# Minibinder substitutions against a clostridial 4Fe-4S Mo/W bis-MGD-type domain-containing protein

The target was a 4Fe-4S Mo/W bis-MGD-type domain-containing protein from Clostridia, possibly a single domain of it.

Target sequence: MTQTKQIICTVCPMGCSITVTGEEGKALECTGHSCPRGERYARSEYEAPVRLLTTVVKTKGHPDTPLLAARTDAAVPKELLFQCMELVKNLEVSAPVHQGDVLLENIAGTGRNLIASADYL

Starting minibinder sequence: GKMEVFKLIVRVIKEMKRKGLRVTLEAVALEAIKYLIKNSGMSKEEIFMMIGVVMFEQQDKIENLINQ

The predicted pose of the binder on its target:
């Protein structure tokens, strides 16, 4: 029923290890934080984790380079991960692609773009 | 499953470090996907989904392993 997670706070350079105790999707208690921003971060991370989506996309016509590294330009919610991956798995890109190019705009309605992490020339 | 994919990711990280390669989330994902394409009966789409999910869900652990 209740579970405990360790979350490393990235709000400031201290890098506090915050212990969050709660139920699935609901944070009940936080300890180990040094500031209120750390507590808010840890509760949000427990309840609605967001992560950069790091993935690959298919490339068209290049047997020696069949995949291109890609990522979202900012964190996306875990709840939309499968929707994001459905779009990614069906995407193919053709050269030229430059690092930072937008491959999908507003992926899965997140307001984030999927961008190339490398060149495909 | 997911546990087997995570174990593969750990092996990929260790091998890349042994070879002196720069280890990034993107490079690890790419190498793990290449391995599964070559060595499993899974479709590319299944592999992309599985690697994407594991990399997303276990991102903190994977980053810690990379930075050891």
């Amino acid at each position: 029923m209740t579970q405990t997670k360790q979350i490393i706070c990235t709000v400031c350079p201290m890098g506090c290890s915050i212990t969050v105790t709660g139920e699935e999707g609901k944070a009940l208690e936080c300890t180990g934080h040094s500031c209120p921003r750390g507590e808010r971060y840890a509760r949000s991370e427990y309840e609605a984790p967001v992560r950069l989506l790091t993935t690959v996309v298919k490339t068209k016509g290049h047997p020696d380079t069949p995949l291109l590294a890609a990522r979202t330009d900012a964190a996306v919610p875990k709840e939309l991960l499968f929707q994001c991956m459905e779009l990614v798995k069906n995407l193919e890109v053709s050269a030229p692609v430059h690092q930072g190019d937008v491959l999908l705009e507003n992926i899965a309605g997140t307001g984030r773009n999927l961008i190339a992490s490398a060149d495909y020339l | 499953g997911k546990m087997e994919v995570f174990k593969l990711i750990v092996r990929v990280i260790k091998e890349m470090k042994r070879k002196g390669l720069r280890v990034t989330l993107e490079a690890v994902a790419l190498e793990a996907i290449k391995y599964l394409i070559k060595n499993s009966g899974m479709s590319k789409e299944e592999i992309f989904m599985m690697i994407g999910v594991v990399m997303f869900e276990q991102q903190d652990k994977i980053e810690n392993l990379i930075n050891q």

All structures and effects on binding described here were computed, and none was measured in an experiment.

## Step 1: I33V

The binder was altered by I33V, and its predicted grip on the target tightened greatly. In the binder's second helix, Val33 lay against target Val56 and Leu67, as Ile33 had. Elsewhere, binder Leu30, Phe48 and Glu57 gained contacts with target Ala69, Lys89 and Lys78, respectively. Valine is one carbon smaller than isoleucine, which may have let the helices settle more comfortably on this hydrophobic patch. As the best design so far, the variant became the parent.

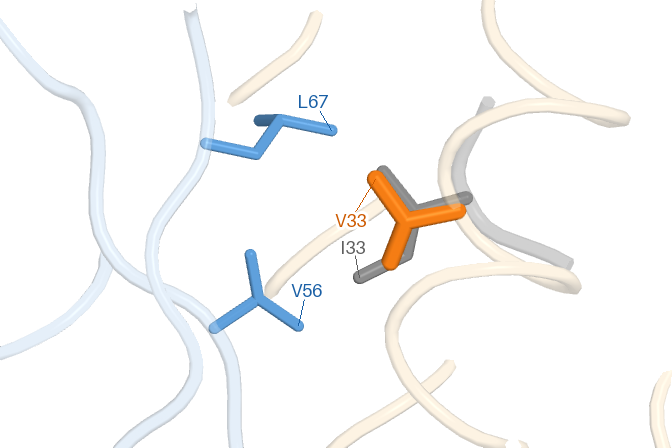
I33V beside target Val56 and Leu67, with the old side chain in gray, the new one in orange and target residues in blue. The close-ups each come from a single predicted structure, whose polar contacts are dashed; the description keeps to bonds found in a majority of the models.

## Step 2: Q59T

The Q59T variant was predicted to bind about as well as the parent. In the binder's third helix, Gln59 had rested on target Arg51 and hydrogen-bonded to the backbone of target Leu52. The shorter threonine kept only the arginine contact, suggesting that the hydrogen bond was dispensable. The parent was retained.

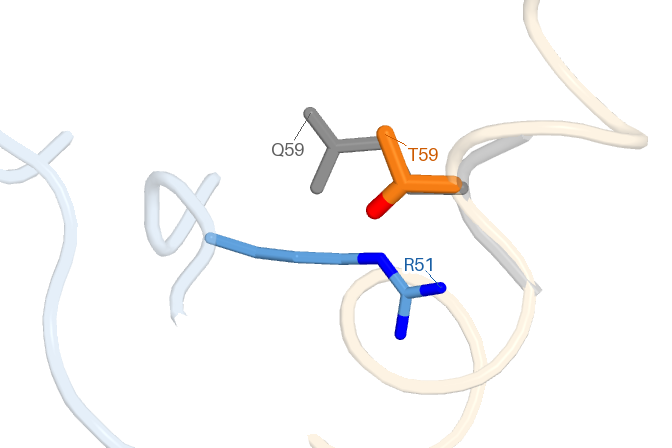
Q59T near target Arg51, with the old binder laid onto the new pose.

## Step 3: L30F/I37V/M49S

With L30F/I37V/M49S, predicted binding moved sharply downward. In the parent, binder Leu30 had covered target Val56, Leu67 and Ala69, binder Ile37 had met target Leu67, and binder Met49 had lain along target Phe82, Met85 and Glu86. The variant could not be placed reliably, so no single substitution could be blamed. None was kept.

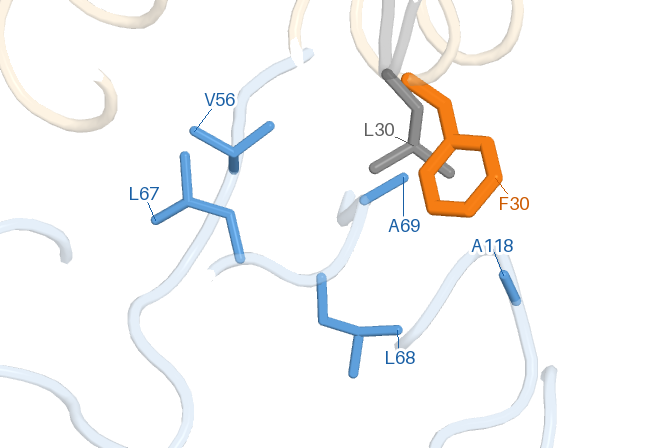
L30F with target Val56, Leu67, Leu68 and Ala69.

## Step 4: L25S/E45S/M49R

Carrying L25S/E45S/M49R, the binder formed a much weaker modeled interaction than the parent. Binder Ser25 only grazed target Thr54, where leucine had packed, and binder Ser45 lost the salt bridge to target Lys58. Binder Arg49 scarcely reached target Phe82 and Met85, a nonpolar surface better suited to methionine. Together these losses probably outweighed a new salt bridge from binder Glu26 to target Arg71, and the variant was dropped.

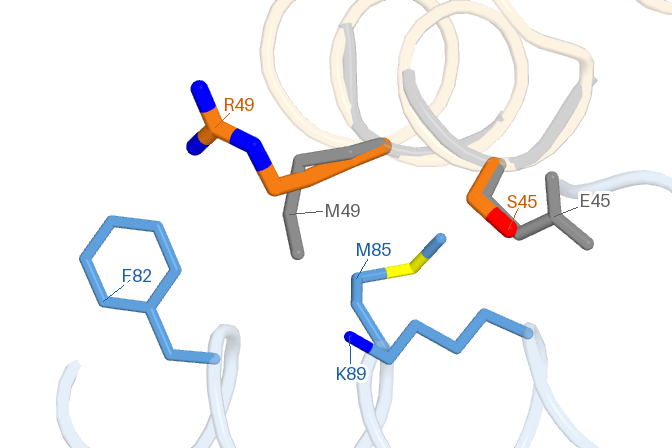
M49R and E45S near target Phe82, Met85 and Lys89, with the old binder laid onto the new pose.

## Step 5: K44L/E45D/Q58N

The substitutions K44L/E45D/Q58N loosened the binder's predicted hold. Binder positions 44 and 58, both in the third helix, had no stable target contact before or after. The shorter Asp45 of the binder paired with target Lys89 instead of Lys58. Binder Leu30 also left target Ala69, and binder Gln59 lost its hydrogen bond. The switch of lysine partners may have contributed, but it was not tested alone. The parent stayed.

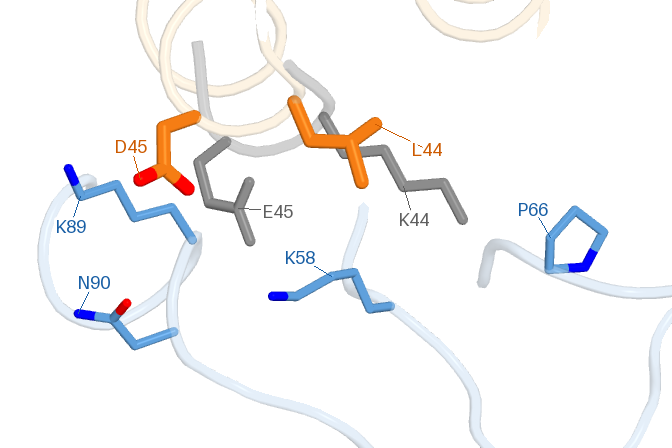
E45D and K44L with target Lys58, Pro66 and Lys89.

## Step 6: K34F/K44A/E45Y

For the K34F/K44A/E45Y variant, computed binding was far worse. Binder Lys34 had only brushed target Leu67 and binder Lys44 had lacked a steady partner, whereas binder Glu45 had formed the salt bridge to target Lys58. Losing that charge pair was a plausible cause, though no trustworthy complex emerged to confirm it. The substitutions were discarded.

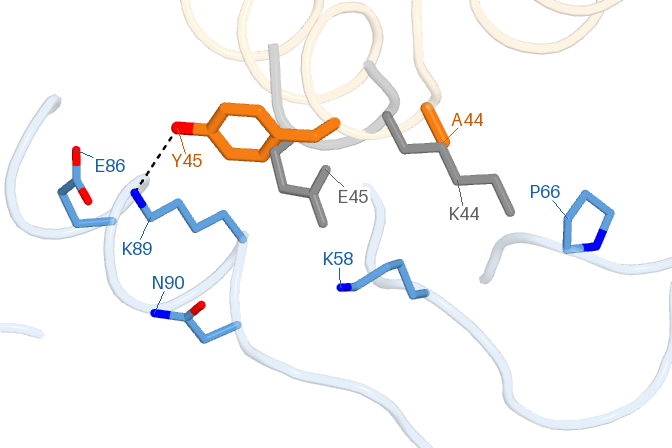
E45Y and K44A with target Lys58, Pro66, Glu86 and Lys89.

## Step 7: L30D

L30D sent predicted binding steeply downward. In the binder's second helix, Asp30 still touched target Ala69 but no longer covered Val56 or Leu67. A short, charged side chain probably suited those hydrophobic residues poorly. New contacts from binder Ile37 and Lys44 to target Pro66, and a salt bridge from binder Glu26 to target Arg71, did not compensate. The parent kept Leu30.

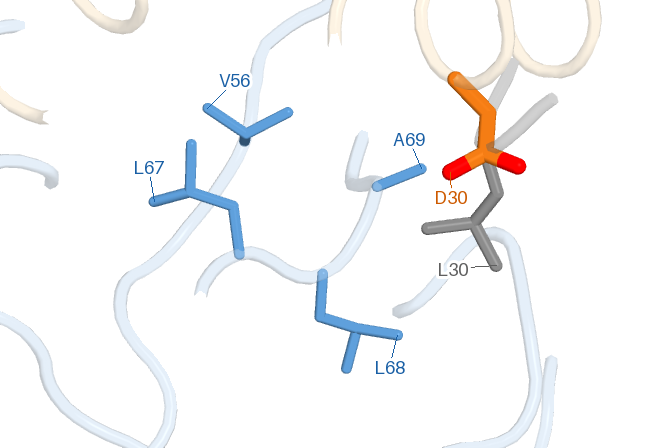
L30D with target Val56, Leu67, Leu68 and Ala69.

## Step 8: F56Y

With F56Y, the binder's modeled interaction roughly matched the parent's. Phe56, in the binder's third helix, had nestled among target Arg51, Leu52, Leu53, Val76, Lys78 and Leu81. Tyrosine kept most of that packing and hydrogen-bonded to the backbones of target Arg51, Val76 and Lys78. The extra polar bonding brought no net gain, suggesting that the shared aromatic ring mattered more. Phenylalanine was retained.

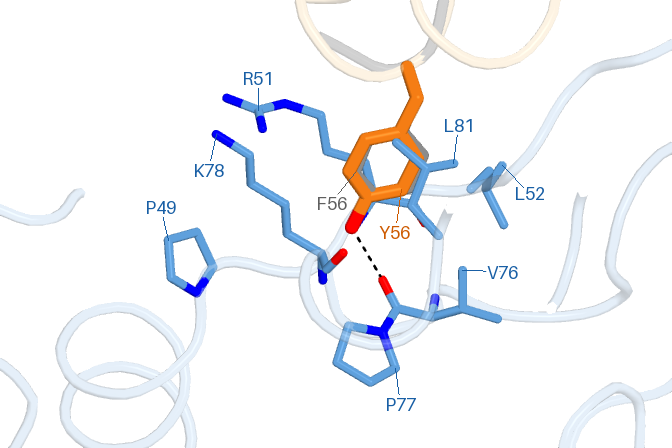
F56Y among target Arg51, Leu52, Val76, Lys78 and Leu81.

## Step 9: M55S

The binder was altered by M55S, and its expected grip loosened greatly. At this third-helix position, methionine and serine both barely reached target Thr54, so direct contacts did not explain the result. Binder Leu30, Phe48 and Glu57 lost the contacts gained in step 1, hinting that methionine helped support the binder's shape or seating. The parent was unchanged.

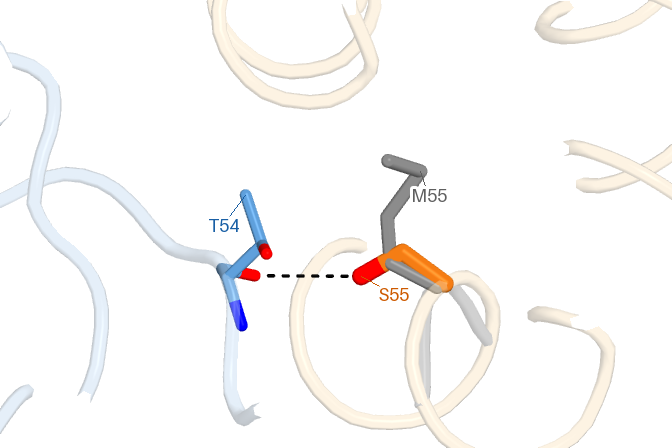
M55S near target Thr54, with the old binder laid onto the new pose.

## Step 10: L25R/E26D/I37L

The L25R/E26D/I37L variant was predicted to bind worse. Along the binder's second helix, Arg25 and Leu37 preserved the contacts with target Thr54 and Leu67, respectively. Binder Asp26 left target Thr54 but gained a hydrogen bond to target Ser117. Farther away, binder Phe56 lost its backbone hydrogen bond to target Arg51. These scattered changes singled out no cause, and the variant was set aside.

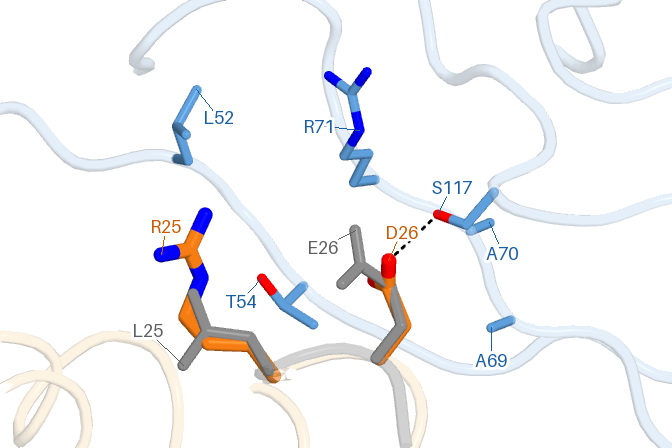
E26D and L25R with target Thr54, Ala69, Arg71 and Ser117.

## Step 11: G52L

For G52L, the direction of predicted binding was strongly downward. Gly52, in the binder's third helix, had lightly touched target Leu53, Thr54, Thr55, Leu81 and Met85. Leucine instead met target Val88 and Lys89 in a shifted pose, and binder Leu30 came off target Val56 and Leu67. Having no side chain, glycine apparently allowed a close approach that leucine obstructed. The parent kept glycine.

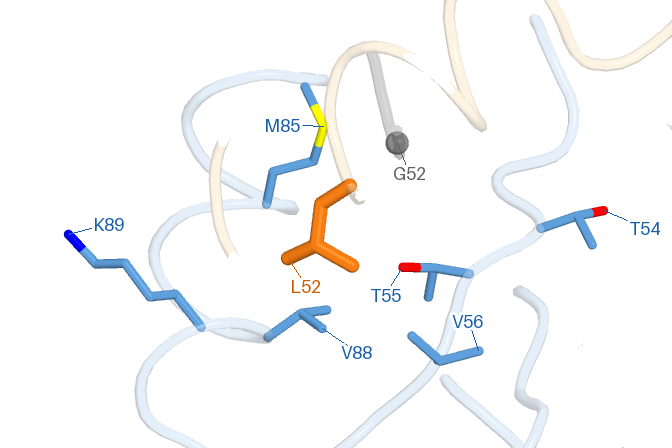
G52L with target Thr54, Thr55, Met85, Val88 and Lys89.

## Step 12: V33G/I37L/F48E

Carrying V33G/I37L/F48E, the binder formed a stronger predicted interaction than the parent. Phe48, in the binder's third helix, had spread across target Val56, Val57, Lys58, Leu67 and Lys89. Its replacement, Glu48, packed against target Val56 and Val88, formed a salt bridge with target Lys58 and made a backbone hydrogen bond to target Thr55. Binder Lys44 gained contacts with target Lys58 and Leu67.

The second helix gave up some packing: binder Gly33 only skimmed target Leu67, binder position 37 moved from target Leu67 to Pro66, and binder Leu30 left target Val56. Less bulk at binder position 33 may have allowed the new polar contacts to form, but the individual contributions were not separated. All three substitutions were carried into the new parent.

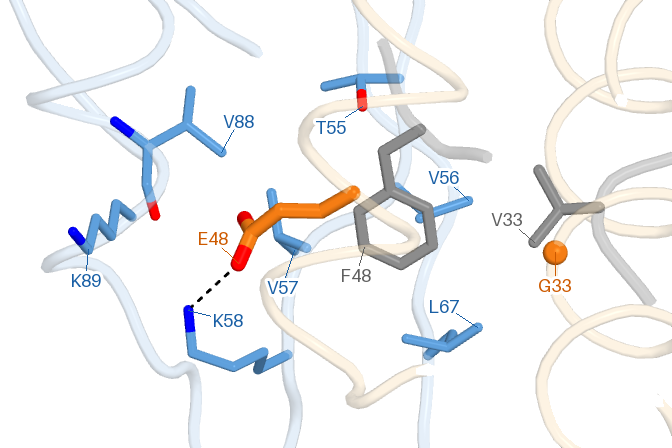
F48E and V33G with target Thr55, Val56, Lys58, Leu67 and Val88.

## Step 13: A29W/E45Y/F56K

Altering the binder by A29W/E45Y/F56K greatly weakened its predicted hold. Binder Ala29 had grazed target Thr54, Thr55 and Val56, binder Glu45 had leaned on target Lys58, and binder Phe56 had filled the site around target Leu53 and Leu81. Crowding by tryptophan or loss of the ring at position 56 could have been responsible, but the modeled placement was too uncertain to tell. The parent stayed.

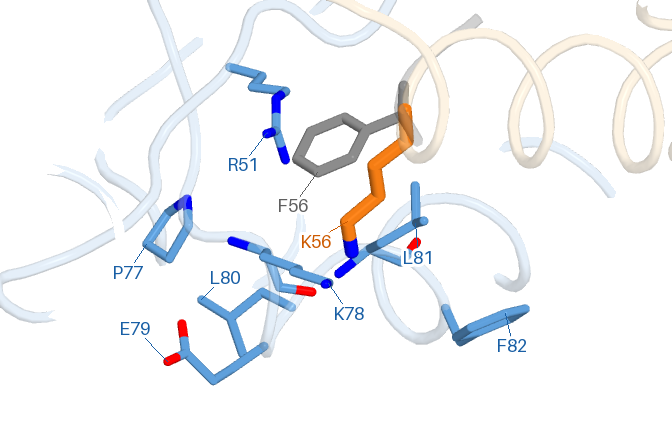
F56K near target Arg51, Lys78 and Leu81, with the variant laid onto the parent's pose.

## Step 14: G52K

The G52K variant bound far worse in the prediction. The backbone of binder Gly52 had hydrogen-bonded to target Thr55, and with lysine no dependable binding arrangement was found. As with leucine, a large side chain probably could not fit without disturbing the surrounding interface. Glycine was again retained.

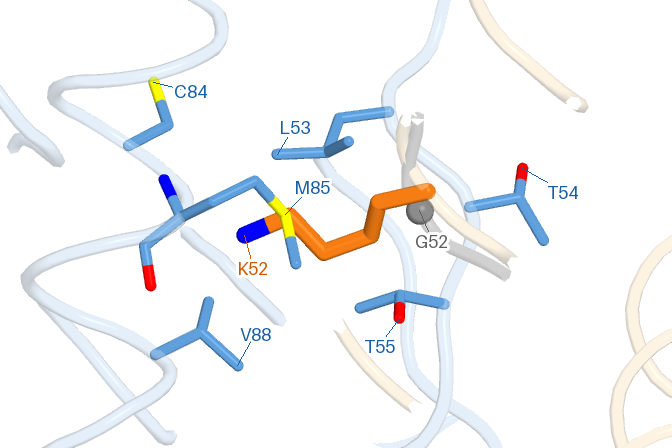
G52K near target Leu53, Thr55 and Met85, with the variant laid onto the parent's pose.

## Step 15: D60N

D60N moved predicted binding in no clear direction. Asp60, in the binder's third helix, had formed a salt bridge with target Arg51 while lying near the target's own Glu45. Neutral asparagine hardly touched that arginine. Removing an attraction and a repulsion together may have left the balance even. The parent kept aspartate.

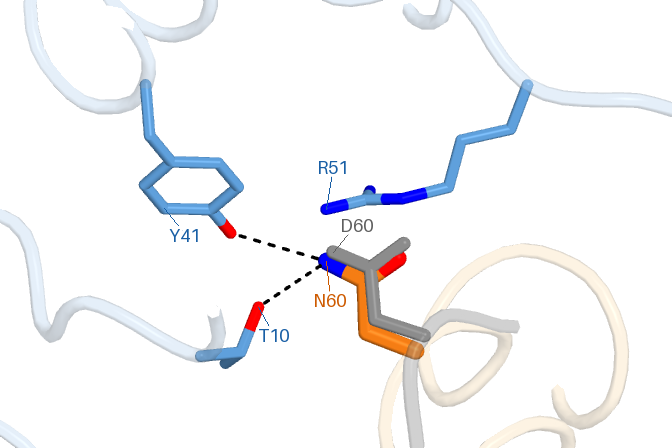
D60N with target Thr10, Tyr41 and Arg51.

## Step 16: I47V

With I47V, the computed interaction was about as strong as the parent's. Binder Ile47 had made only glancing contact with target Val56 and Leu67, and valine brushed just the latter. Binder Glu48 exchanged its hydrogen bond to target Thr55 for one to the backbone of target Lys58, while binder Lys44 left target Leu67 and bonded to the backbone of target Thr59. Gains and losses seemed to cancel, and the substitution was not adopted.

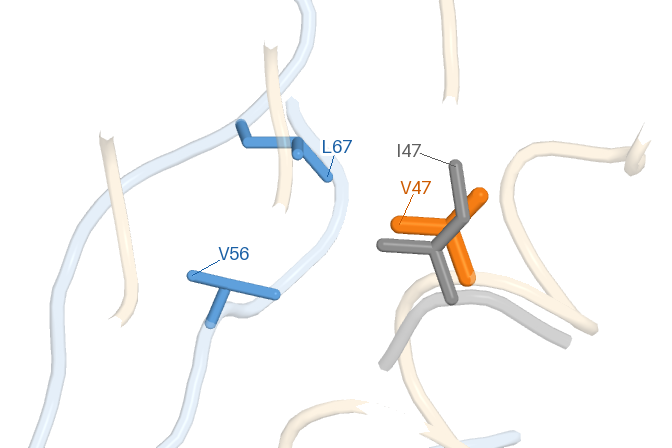
I47V beside target Val56 and Leu67.

## Step 17: G33L/I47Y/F56E

The binder was altered by G33L/I47Y/F56E, and its predicted grip became far looser. Binder Gly33 and Ile47, both at the fringe of target Leu67, grew bulkier, while a negative charge replaced the well-packed ring of binder Phe56. Either kind of change might have disrupted the fit, but there was no reliable pose to distinguish them. The variant was dropped.

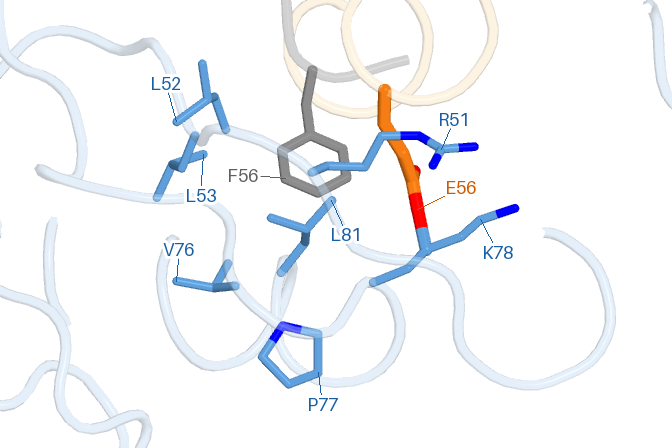
F56E with target Arg51, Leu53, Val76, Lys78 and Leu81.

## Step 18: K44W/G52M/F56M

For the K44W/G52M/F56M variant, modeled binding was worse. Binder Trp44 added target Pro66 to the contacts lysine had made, and binder Met52 lay against target Leu53, Leu81, Phe82 and Met85. However, binder Met56 reached only target Arg51 and Leu81, and binder Glu48 lost its salt bridge to target Lys58. A flexible side chain could thus be accommodated at position 52 in this combination, though the new packing apparently did not repay the losses. The parent was retained.

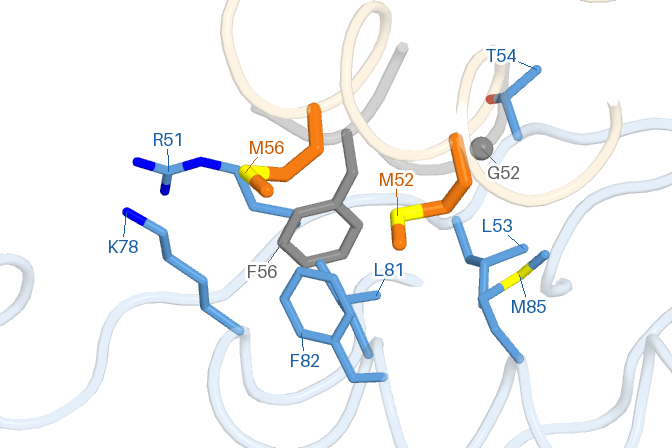
F56M and G52M with target Arg51, Leu53, Leu81, Phe82 and Met85.

## Final design: I33G/I37L/F48E

The best design was the variant from step 12, predicted to bind far better than the start. It differed from the start by I33G/I37L/F48E, with position 33 having passed through valine.

Final sequence: GKMEVFKLIVRVIKEMKRKGLRVTLEAVALEAGKYLLKNSGMSKEEIEMMIGVVMFEQQDKIENLINQ

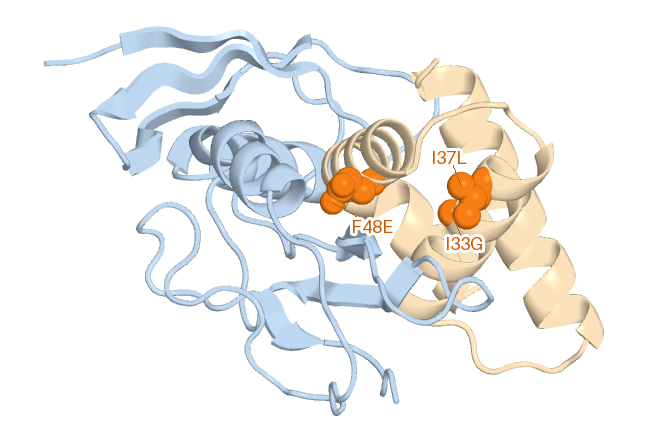
The whole final complex, with the target in pale blue, the binder in pale orange and the I33G/I37L/F48E positions as orange spheres.

## What the predictions favored

The binder's third helix carried most of the modeled interface. The predictions favored an aromatic ring, phenylalanine or tyrosine, at binder position 56, among target Arg51, Leu53, Lys78 and Leu81. They favored glycine at binder position 52, close against target Thr55, and methionine over serine at binder position 55 despite its scant target contact. Nonpolar binder Met49 and Val53 covered target Phe82, while binder Glu48 supplied an acidic partner for target Lys58, although positions 48 and 49 were varied only in combinations and 53 not at all.

On the second helix, the predictions favored hydrophobic leucine at binder position 30, against target Leu67, and something smaller than isoleucine at binder position 33. Modest changes at positions 47, 59 and 60 of the third helix were tolerated without benefit.

The clearest things to avoid in the binder were leucine or lysine at 52, aspartate at 30 and serine at 55, each of which alone sharply reduced predicted binding. Every combination that removed the ring at 56 or replaced binder Glu45 also fared worse, which argued more tentatively for preserving both.